Engineer: The target is an ead/Ea22-like family protein from Enterobacteriaceae.

Target sequence: MSNIDKRALRKAAMHAKTEDDWGCDADNFHDKATPDAVLALLDELEAAEKRIAELEAEKETLRPVGVMSEGAFRRLENSESRFIALWPRPGIYLPRKRPDDGVIVYARTAAGIGVKGE

Starting binder: SGESPPERRRRQEIIRLLKLAIDIRELLILYNEHMVRRDAKKAEEEIKEHGGVTKKVRRYRREIAAYKAGVKMFEGELAETKARLAEVEAA

Co-folded model of the target and the binder:
């Protein structure tokens, strides 16, 4: 039920719309556009919008947590360091300038863990 | 601002779903437009047959108003959905 033949429905609708005579062409479209077909379209639309909202919410689980120099980032990436120093994320006041080559570090926020900035 | 493979897959899925929502909204507009034309024709036939406005004609007119409202609603939603798609594709 979830997979309405949208191509066929569109073709019938466009054919009925371009014909001035409401005879067989209009009846053919009306027969394809049943109440069940329309309800299925509405259900599919609702599901699509819900899925979009879910995917957009996943993007928001990544939060900037700090800044490290590009060199420190490369050393971490290459397993040359076990510890890193981070500057506070952009938007937090610092009396000293962040590194000119700084990269923003993100962490995934997990509601089940209850710790912000991970 | 490089996009990671998981981020790219997520964006592409959002694009697919937005295009689907556009397609469905276009079909719903076509449906409501068809119903306006169908009920208008039936109202005209009823008036000719009975020589005036009947209860049935008034019912068709109410249904026409509702279908026209549906067209307007989905037209607005369609424009918004297209704008959302353009934003995601530009990212």
């Amino acid at each position: 039920m979830s997979n309405i033949d949208k191509r066929a429905l569109r073709k019938a609708a466009m054919h009925a719309k371009t014909e001035d005579d409401w005879g067989c062409d209009a009846d053919n479209f009306h027969d394809k556009a049943t109440p069940d077909a329309v309800l299925a379209l509405l259900d599919e639309l609702e599901a699509a919008e819900k899925r979009i909202a879910e995917l957009e919410a996943e993007k928001e689980t990544l939060r900037p947590v700090g800044v490290m120099s590009e060199g420190a980032f490369r050393r971490l990436e290459n397993s040359e360091s076990r510890f890193i120093a981070l500057w506070p994320r952009p938007g937090i006041y610092l009396p000293r300038k962040r590194p000119d080559d700084g990269v923003i570090v993100y962490a995934r926020t997990a509601a089940g863990i209850g710790v912000k900035g991970e | 601002s490089g996009e990671s493979p998981p981020e790219r897959r997520r964006r592409q899925e959002i694009i697919r779903l937005l295009k689907l929502a556009i397609d469905i909204r276009e079909l719903l507009i076509l449906y409501n437009e068809h119903m306006v034309r169908r009920d208008a024709k039936k109202a005209e036939e009823e008036i000719k047959e009975h020589g005036g406005v009947t209860k049935k004609v008034r019912r068709y007119r109410r249904e026409i108003a509702a279908y026209k409202a549906g067209v307007k609603m989905f037209e607005g939603e369609l424009a918004e959905t297209k704008a959302r798609l353009a934003e995601v594709e530009a990212a």

Analyst: The complexes are computer models, and every binding outcome is a prediction drawn from them, not a measurement.

Engineer: Does I14F/I24E/R25N damage the interface?

Analyst: Yes, predicted binding suffers. Binder Phe14 reaches more of the target than isoleucine, but Glu24 brings charge against the target's Leu41 and Leu45 and close to Glu44, which may outweigh its new salt bridge to Lys6. Binder Asn25 also loses arginine's salt bridge to target Glu49. The starting design remains the template.

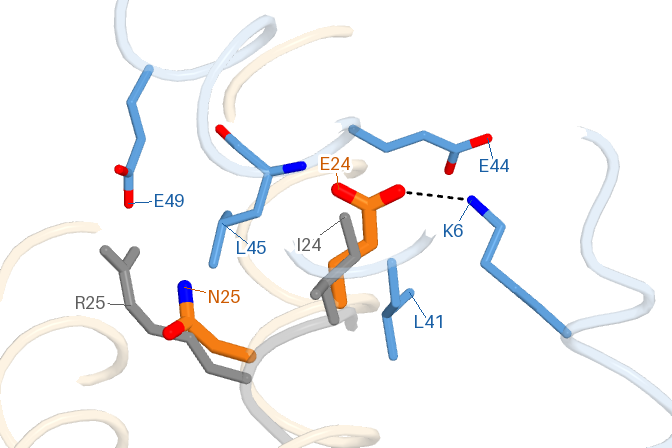
I24E and R25N near target Lys6, Glu44, Leu45 and Glu49, with old side chains gray, new ones orange and target residues blue. Dashes in these pictures mark polar contacts in a single prediction; the description keeps to bonds found in a majority of the models.

Engineer: Weaker or stronger with L18D/D23E?

Analyst: Neither, the models suggest. Binder Asp18 only grazes target Ile52, where leucine packed, and Glu23 trades aspartate's salt bridge and backbone hydrogen bond with target Arg10 for contact with Lys6. Those losses seem tolerable, and the template stands.

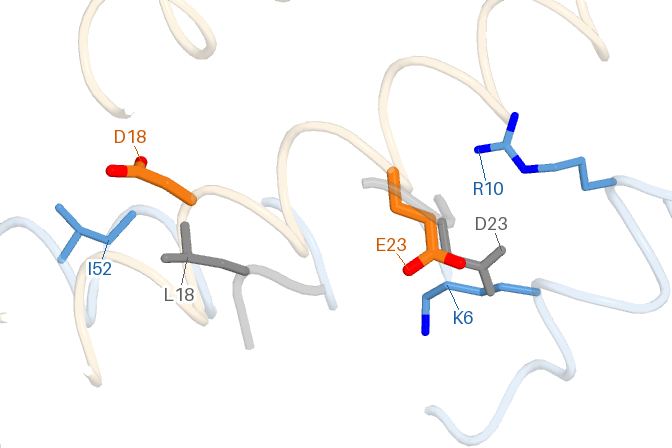
L18D and D23E with target Lys6, Arg10 and Ile52.

Engineer: Does E7K/R84K tend to improve or spoil binding?

Analyst: It is predicted to do neither. Binder position 7 has no stable contact either way, while Lys84 pairs with target Glu56 instead of Glu49, plausibly an even exchange. Neither mutation is kept.

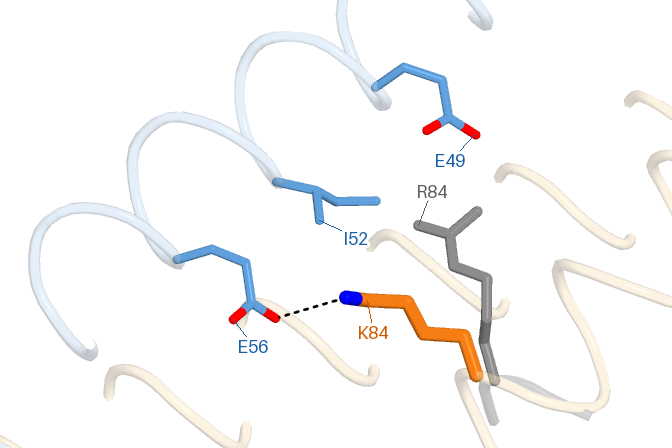
R84K with target Glu49, Ile52 and Glu56.

Engineer: Does E7D/D39N/K41H harm the interface?

Analyst: No, predicted binding benefits, and this becomes the template. Binder His41 packs on target Trp22, which lysine only brushed. The binder's Arg38 joins it there, and its Arg37 gains a hydrogen bond to the backbone of target Ala16. Positions 7 and 39 make no lasting contact before or after. A ring against tryptophan is a plausible benefit, but the mutations arrive together.

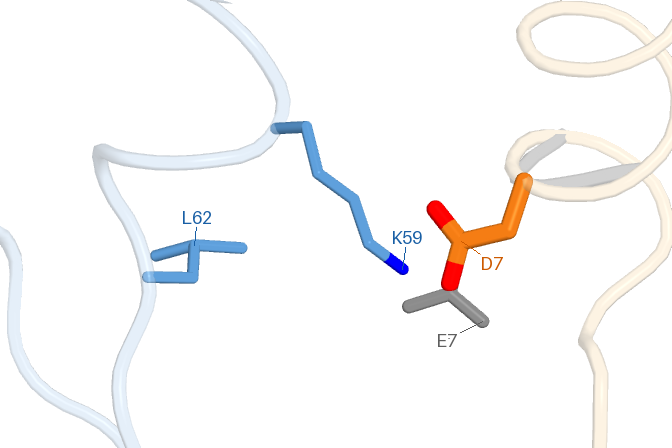
E7D with target Lys59 and Leu62.

Engineer: Weaker or stronger with L20F/L30A/F74Y?

Analyst: Weaker, as modeled, so the template stays. Binder Phe20 adds contact with target Ala48, and Tyr74 is as distant from target Leu42 as phenylalanine was. Ala30 is probably too short to replace leucine's packing on the target's Ala13 and Met14.

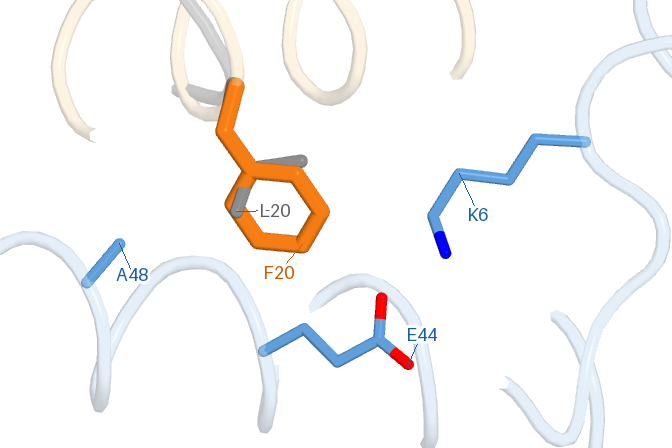
L20F with target Lys6, Glu44 and Ala48.

Engineer: Does R16P/D23E improve or spoil binding?

Analyst: Neither, by prediction, and it is not kept. Proline can disrupt a helix, but binder position 16 has no stable target contact either way. Glu23 again leaves target Arg10 for Lys6. New salt bridges, from binder Glu13 to target Arg51 and binder Arg84 to target Glu56, may compensate.

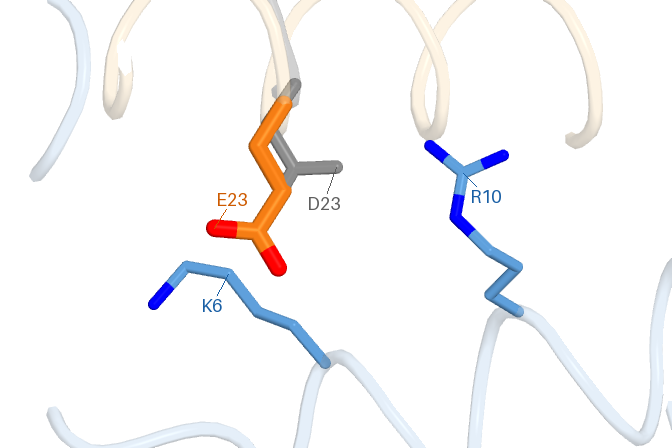
D23E with target Lys6 and Arg10.

Engineer: Is D7I/R10Y/L27H damaging?

Analyst: Yes, binding is expected to suffer, so it is dropped. Binder Ile7 and Tyr10 both reach target Leu62, and Tyr10 hydrogen-bonds to target Glu58 and Arg108. But where binder Leu27 nestled among the target's Lys6, Leu9, Arg10 and Leu41, the more polar histidine keeps only Leu41. Gains at the edge apparently cannot repay losses at the center.

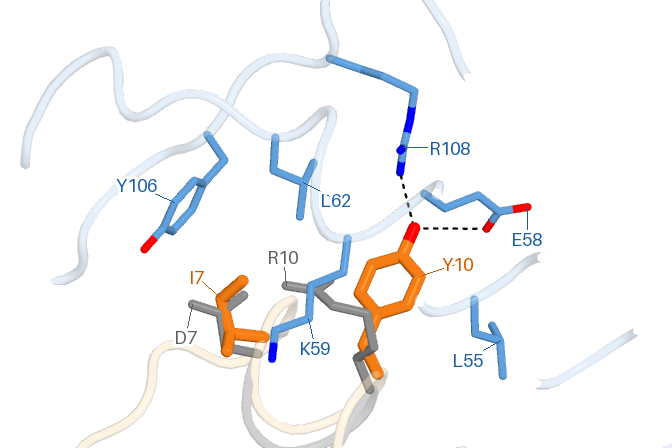
R10Y and D7I near target Leu55, Glu58, Leu62 and Arg108, with the old binder laid onto the new pose.

Engineer: Weaker or stronger with D7E/R25E/L30F?

Analyst: Weaker in the predictions, leaving the template unchanged. Binder Glu7 gains a hydrogen bond to target Tyr106, but Glu25 turns the salt bridge with target Glu49 into a likely repulsion. Binder Phe30 keeps target Ala13 and loses Met14.

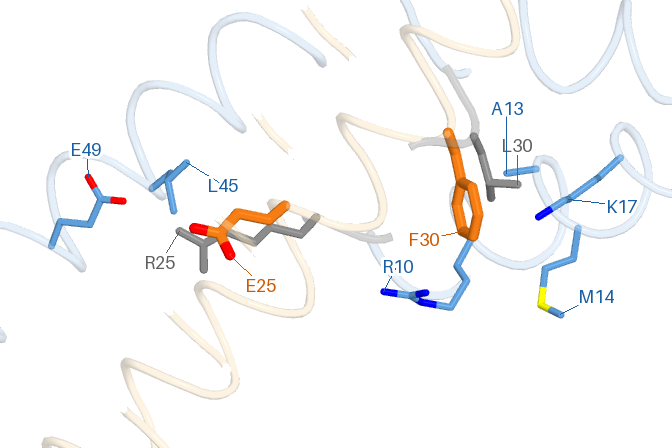
L30F and R25E with target Ala13, Met14, Leu45 and Glu49.

Engineer: Does D23S/H34V help or hurt?

Analyst: It is predicted to hurt, and is set aside. Binder Ser23 retains hydrogen bonding to target Arg10 without the charge pairing. Val34 picks up the target's Ala13 and Ala16 but gives up histidine's packing on Trp22 and hydrogen bond to His30. A polar ring may suit that pocket better than a small hydrophobe.

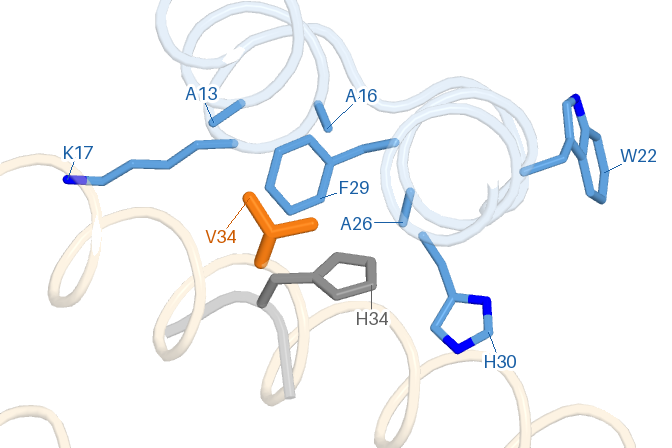
H34V with target Ala13, Ala16, Trp22, Phe29 and His30.

Engineer: Does D23S/R25K/L30F weaken the interface?

Analyst: Yes, in the models, so the template holds. Binder Lys25 preserves arginine's contacts with target Leu45 and Glu49. Suspicion falls more on Ser23, again lacking the salt bridge to target Arg10, and Phe30, which trades target Met14 for Lys17.

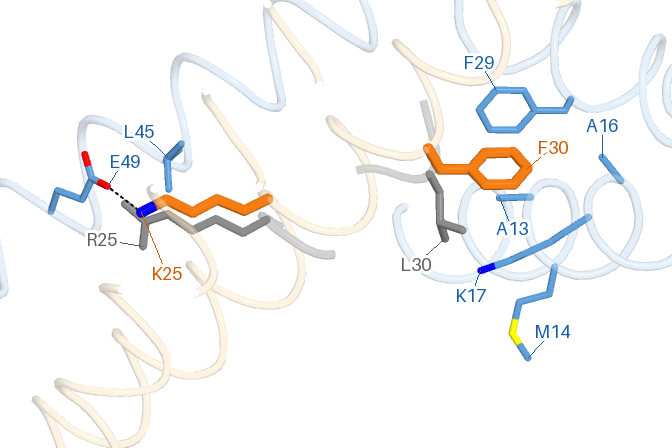
L30F and R25K with target Met14, Lys17, Leu45 and Glu49.

Engineer: Weaker or stronger with A65P/A83R?

Analyst: Stronger, by prediction, and this is the new template. Both positions lie in the binder's second helix, with no stable target contact before or after, so the contacts do not explain the gain.

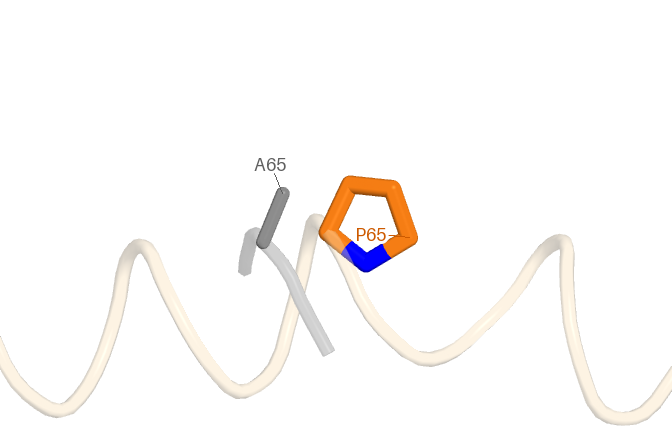
A65P, with no target residue close enough to draw.

Engineer: Does D23E/H41K improve or spoil things?

Analyst: It spoils predicted binding and is discarded. Binder Glu23 again swaps target Arg10 for Lys6, while Lys41 still packs on target Trp22. Since D23E was tolerated in other combinations, losing the histidine ring may matter, though this step does not isolate it.

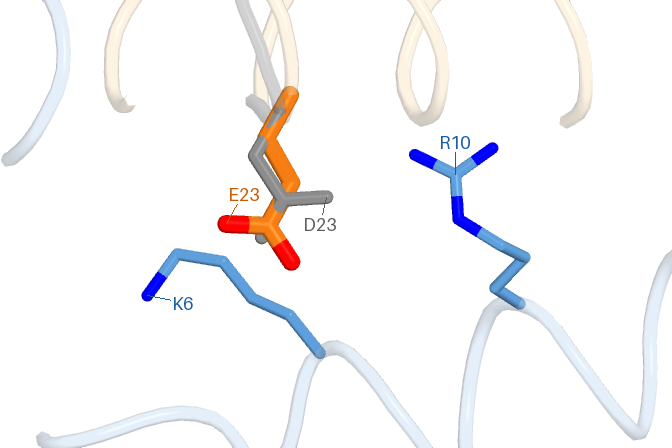
D23E beside target Lys6 and Arg10.

Engineer: Does R37N/H41A damage the interface?

Analyst: Yes, predicted binding falls, and the template stays. Binder Arg37 formed a salt bridge with target Glu19, hydrogen-bonded to the backbone of Ala16 and Asp21, and packed on Trp22. Short, neutral asparagine keeps none of that. Binder Ala41 still touches target Trp22, but offers less surface.

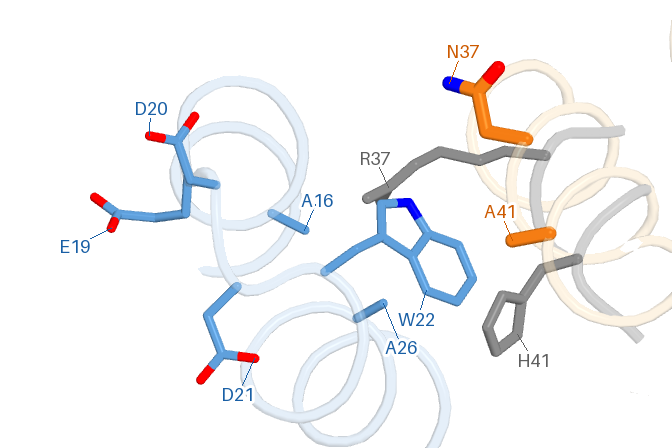
R37N and H41A with target Ala16, Glu19, Asp21 and Trp22.

Engineer: Weaker or stronger with D23P/L30V?

Analyst: Weaker, as computed, so it is not adopted. Binder Pro23 loses its hold on target Arg10 and may distort the helix. Val30 exchanges target Met14 for Phe29. Every replacement of binder Leu30 so far loses Met14, though always alongside other mutations.

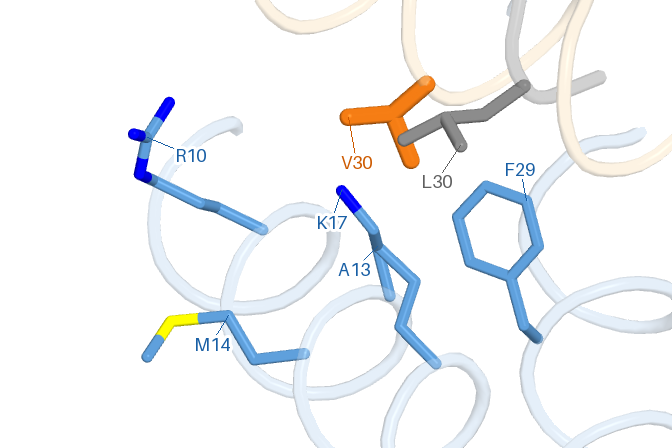
L30V with target Ala13, Met14 and Phe29.

Engineer: Does L17N/L28P improve or spoil binding?

Analyst: It spoils predicted binding badly, and the template stands. Binder Asn17 loses target Ala48 and puts a polar group against Ile52. Pro28 abandons leucine's packing on target Leu41 and Leu42, and probably strains the main binding helix by removing a backbone hydrogen bond.

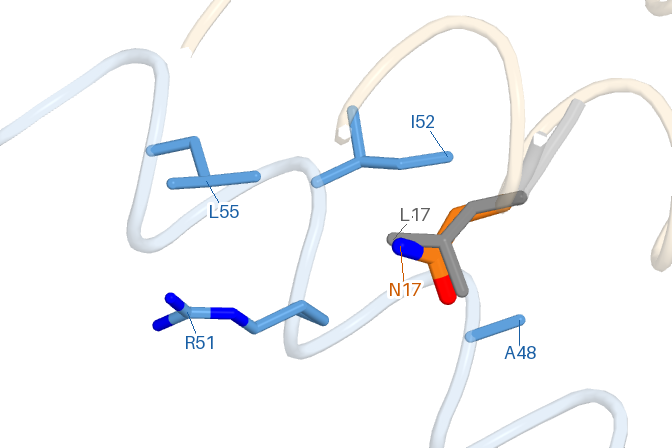
L17N with target Ala48, Arg51, Ile52 and Leu55.

Engineer: Does L28P/Y31N/E87Q harm the interface?

Analyst: Yes, predicted binding suffers severely, so it is rejected. Binder Pro28 again loses both target leucines, Asn31 touches target Phe29 instead of tyrosine's Ala33 and Val38, and the binder shifts position. Position 87 has no stable contact either way. L28P is common to both large drops, but never appears alone.

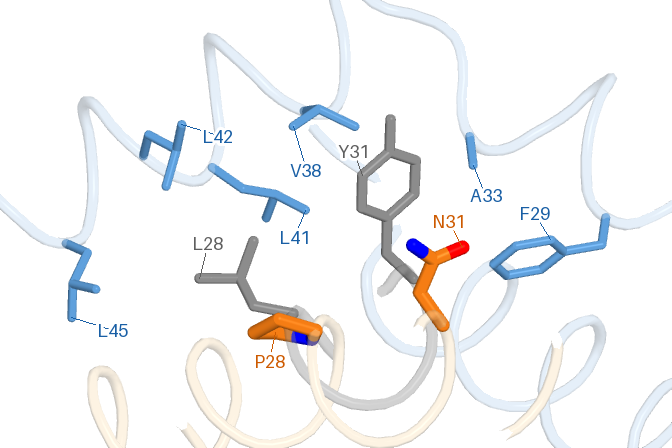
Y31N and L28P with target Phe29, Ala33, Val38, Leu41 and Leu42.

Engineer: Which design is best overall?

Analyst: The template carrying E7D/D39N/K41H and A65P/A83R. It is predicted to bind far better than the start, with a confidently modeled interface.

Final binder: SGESPPDRRRRQEIIRLLKLAIDIRELLILYNEHMVRRNAHKAEEEIKEHGGVTKKVRRYRREIPAYKAGVKMFEGELAETKRRLAEVEAA

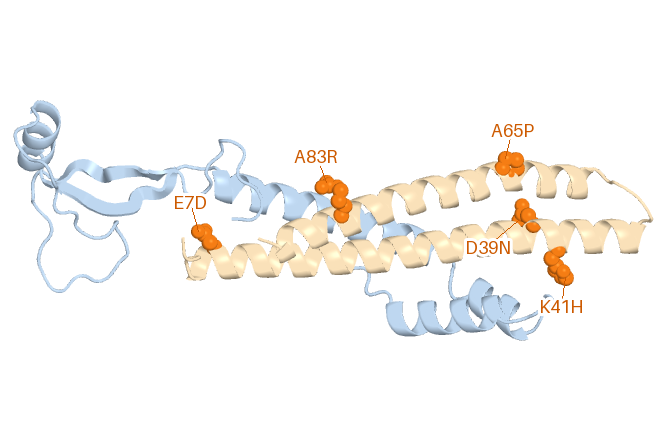
The final complex, with the target pale blue, the binder pale orange and side chains that differ from the start as orange spheres.

Engineer: What does this target want from a binder?

Analyst: The predictions favor a long first helix with a hydrophobic face. The binder's Leu17, Ile24, Leu27, Leu28 and Tyr31 cover target residues including Ile52, Leu45, Leu9, Leu41, Leu42 and Val38, while binder Leu30 fits against target Ala13 and Met14.

Around target Trp22, they favor histidines at binder positions 34 and 41, with Arg37 reaching into the target's loop. A positive residue at binder position 25 complements target Glu49. Binder Asp23 pairs with target Arg10, though glutamate is sometimes tolerated.

They disfavor polar or charged replacements in the hydrophobic face, resizing Leu30, an acid facing target Glu49, and proline at the helix's contact positions. Most of these preferences are inferred from combined mutations, and extra contacts at the edge do not appear to rescue a weakened core.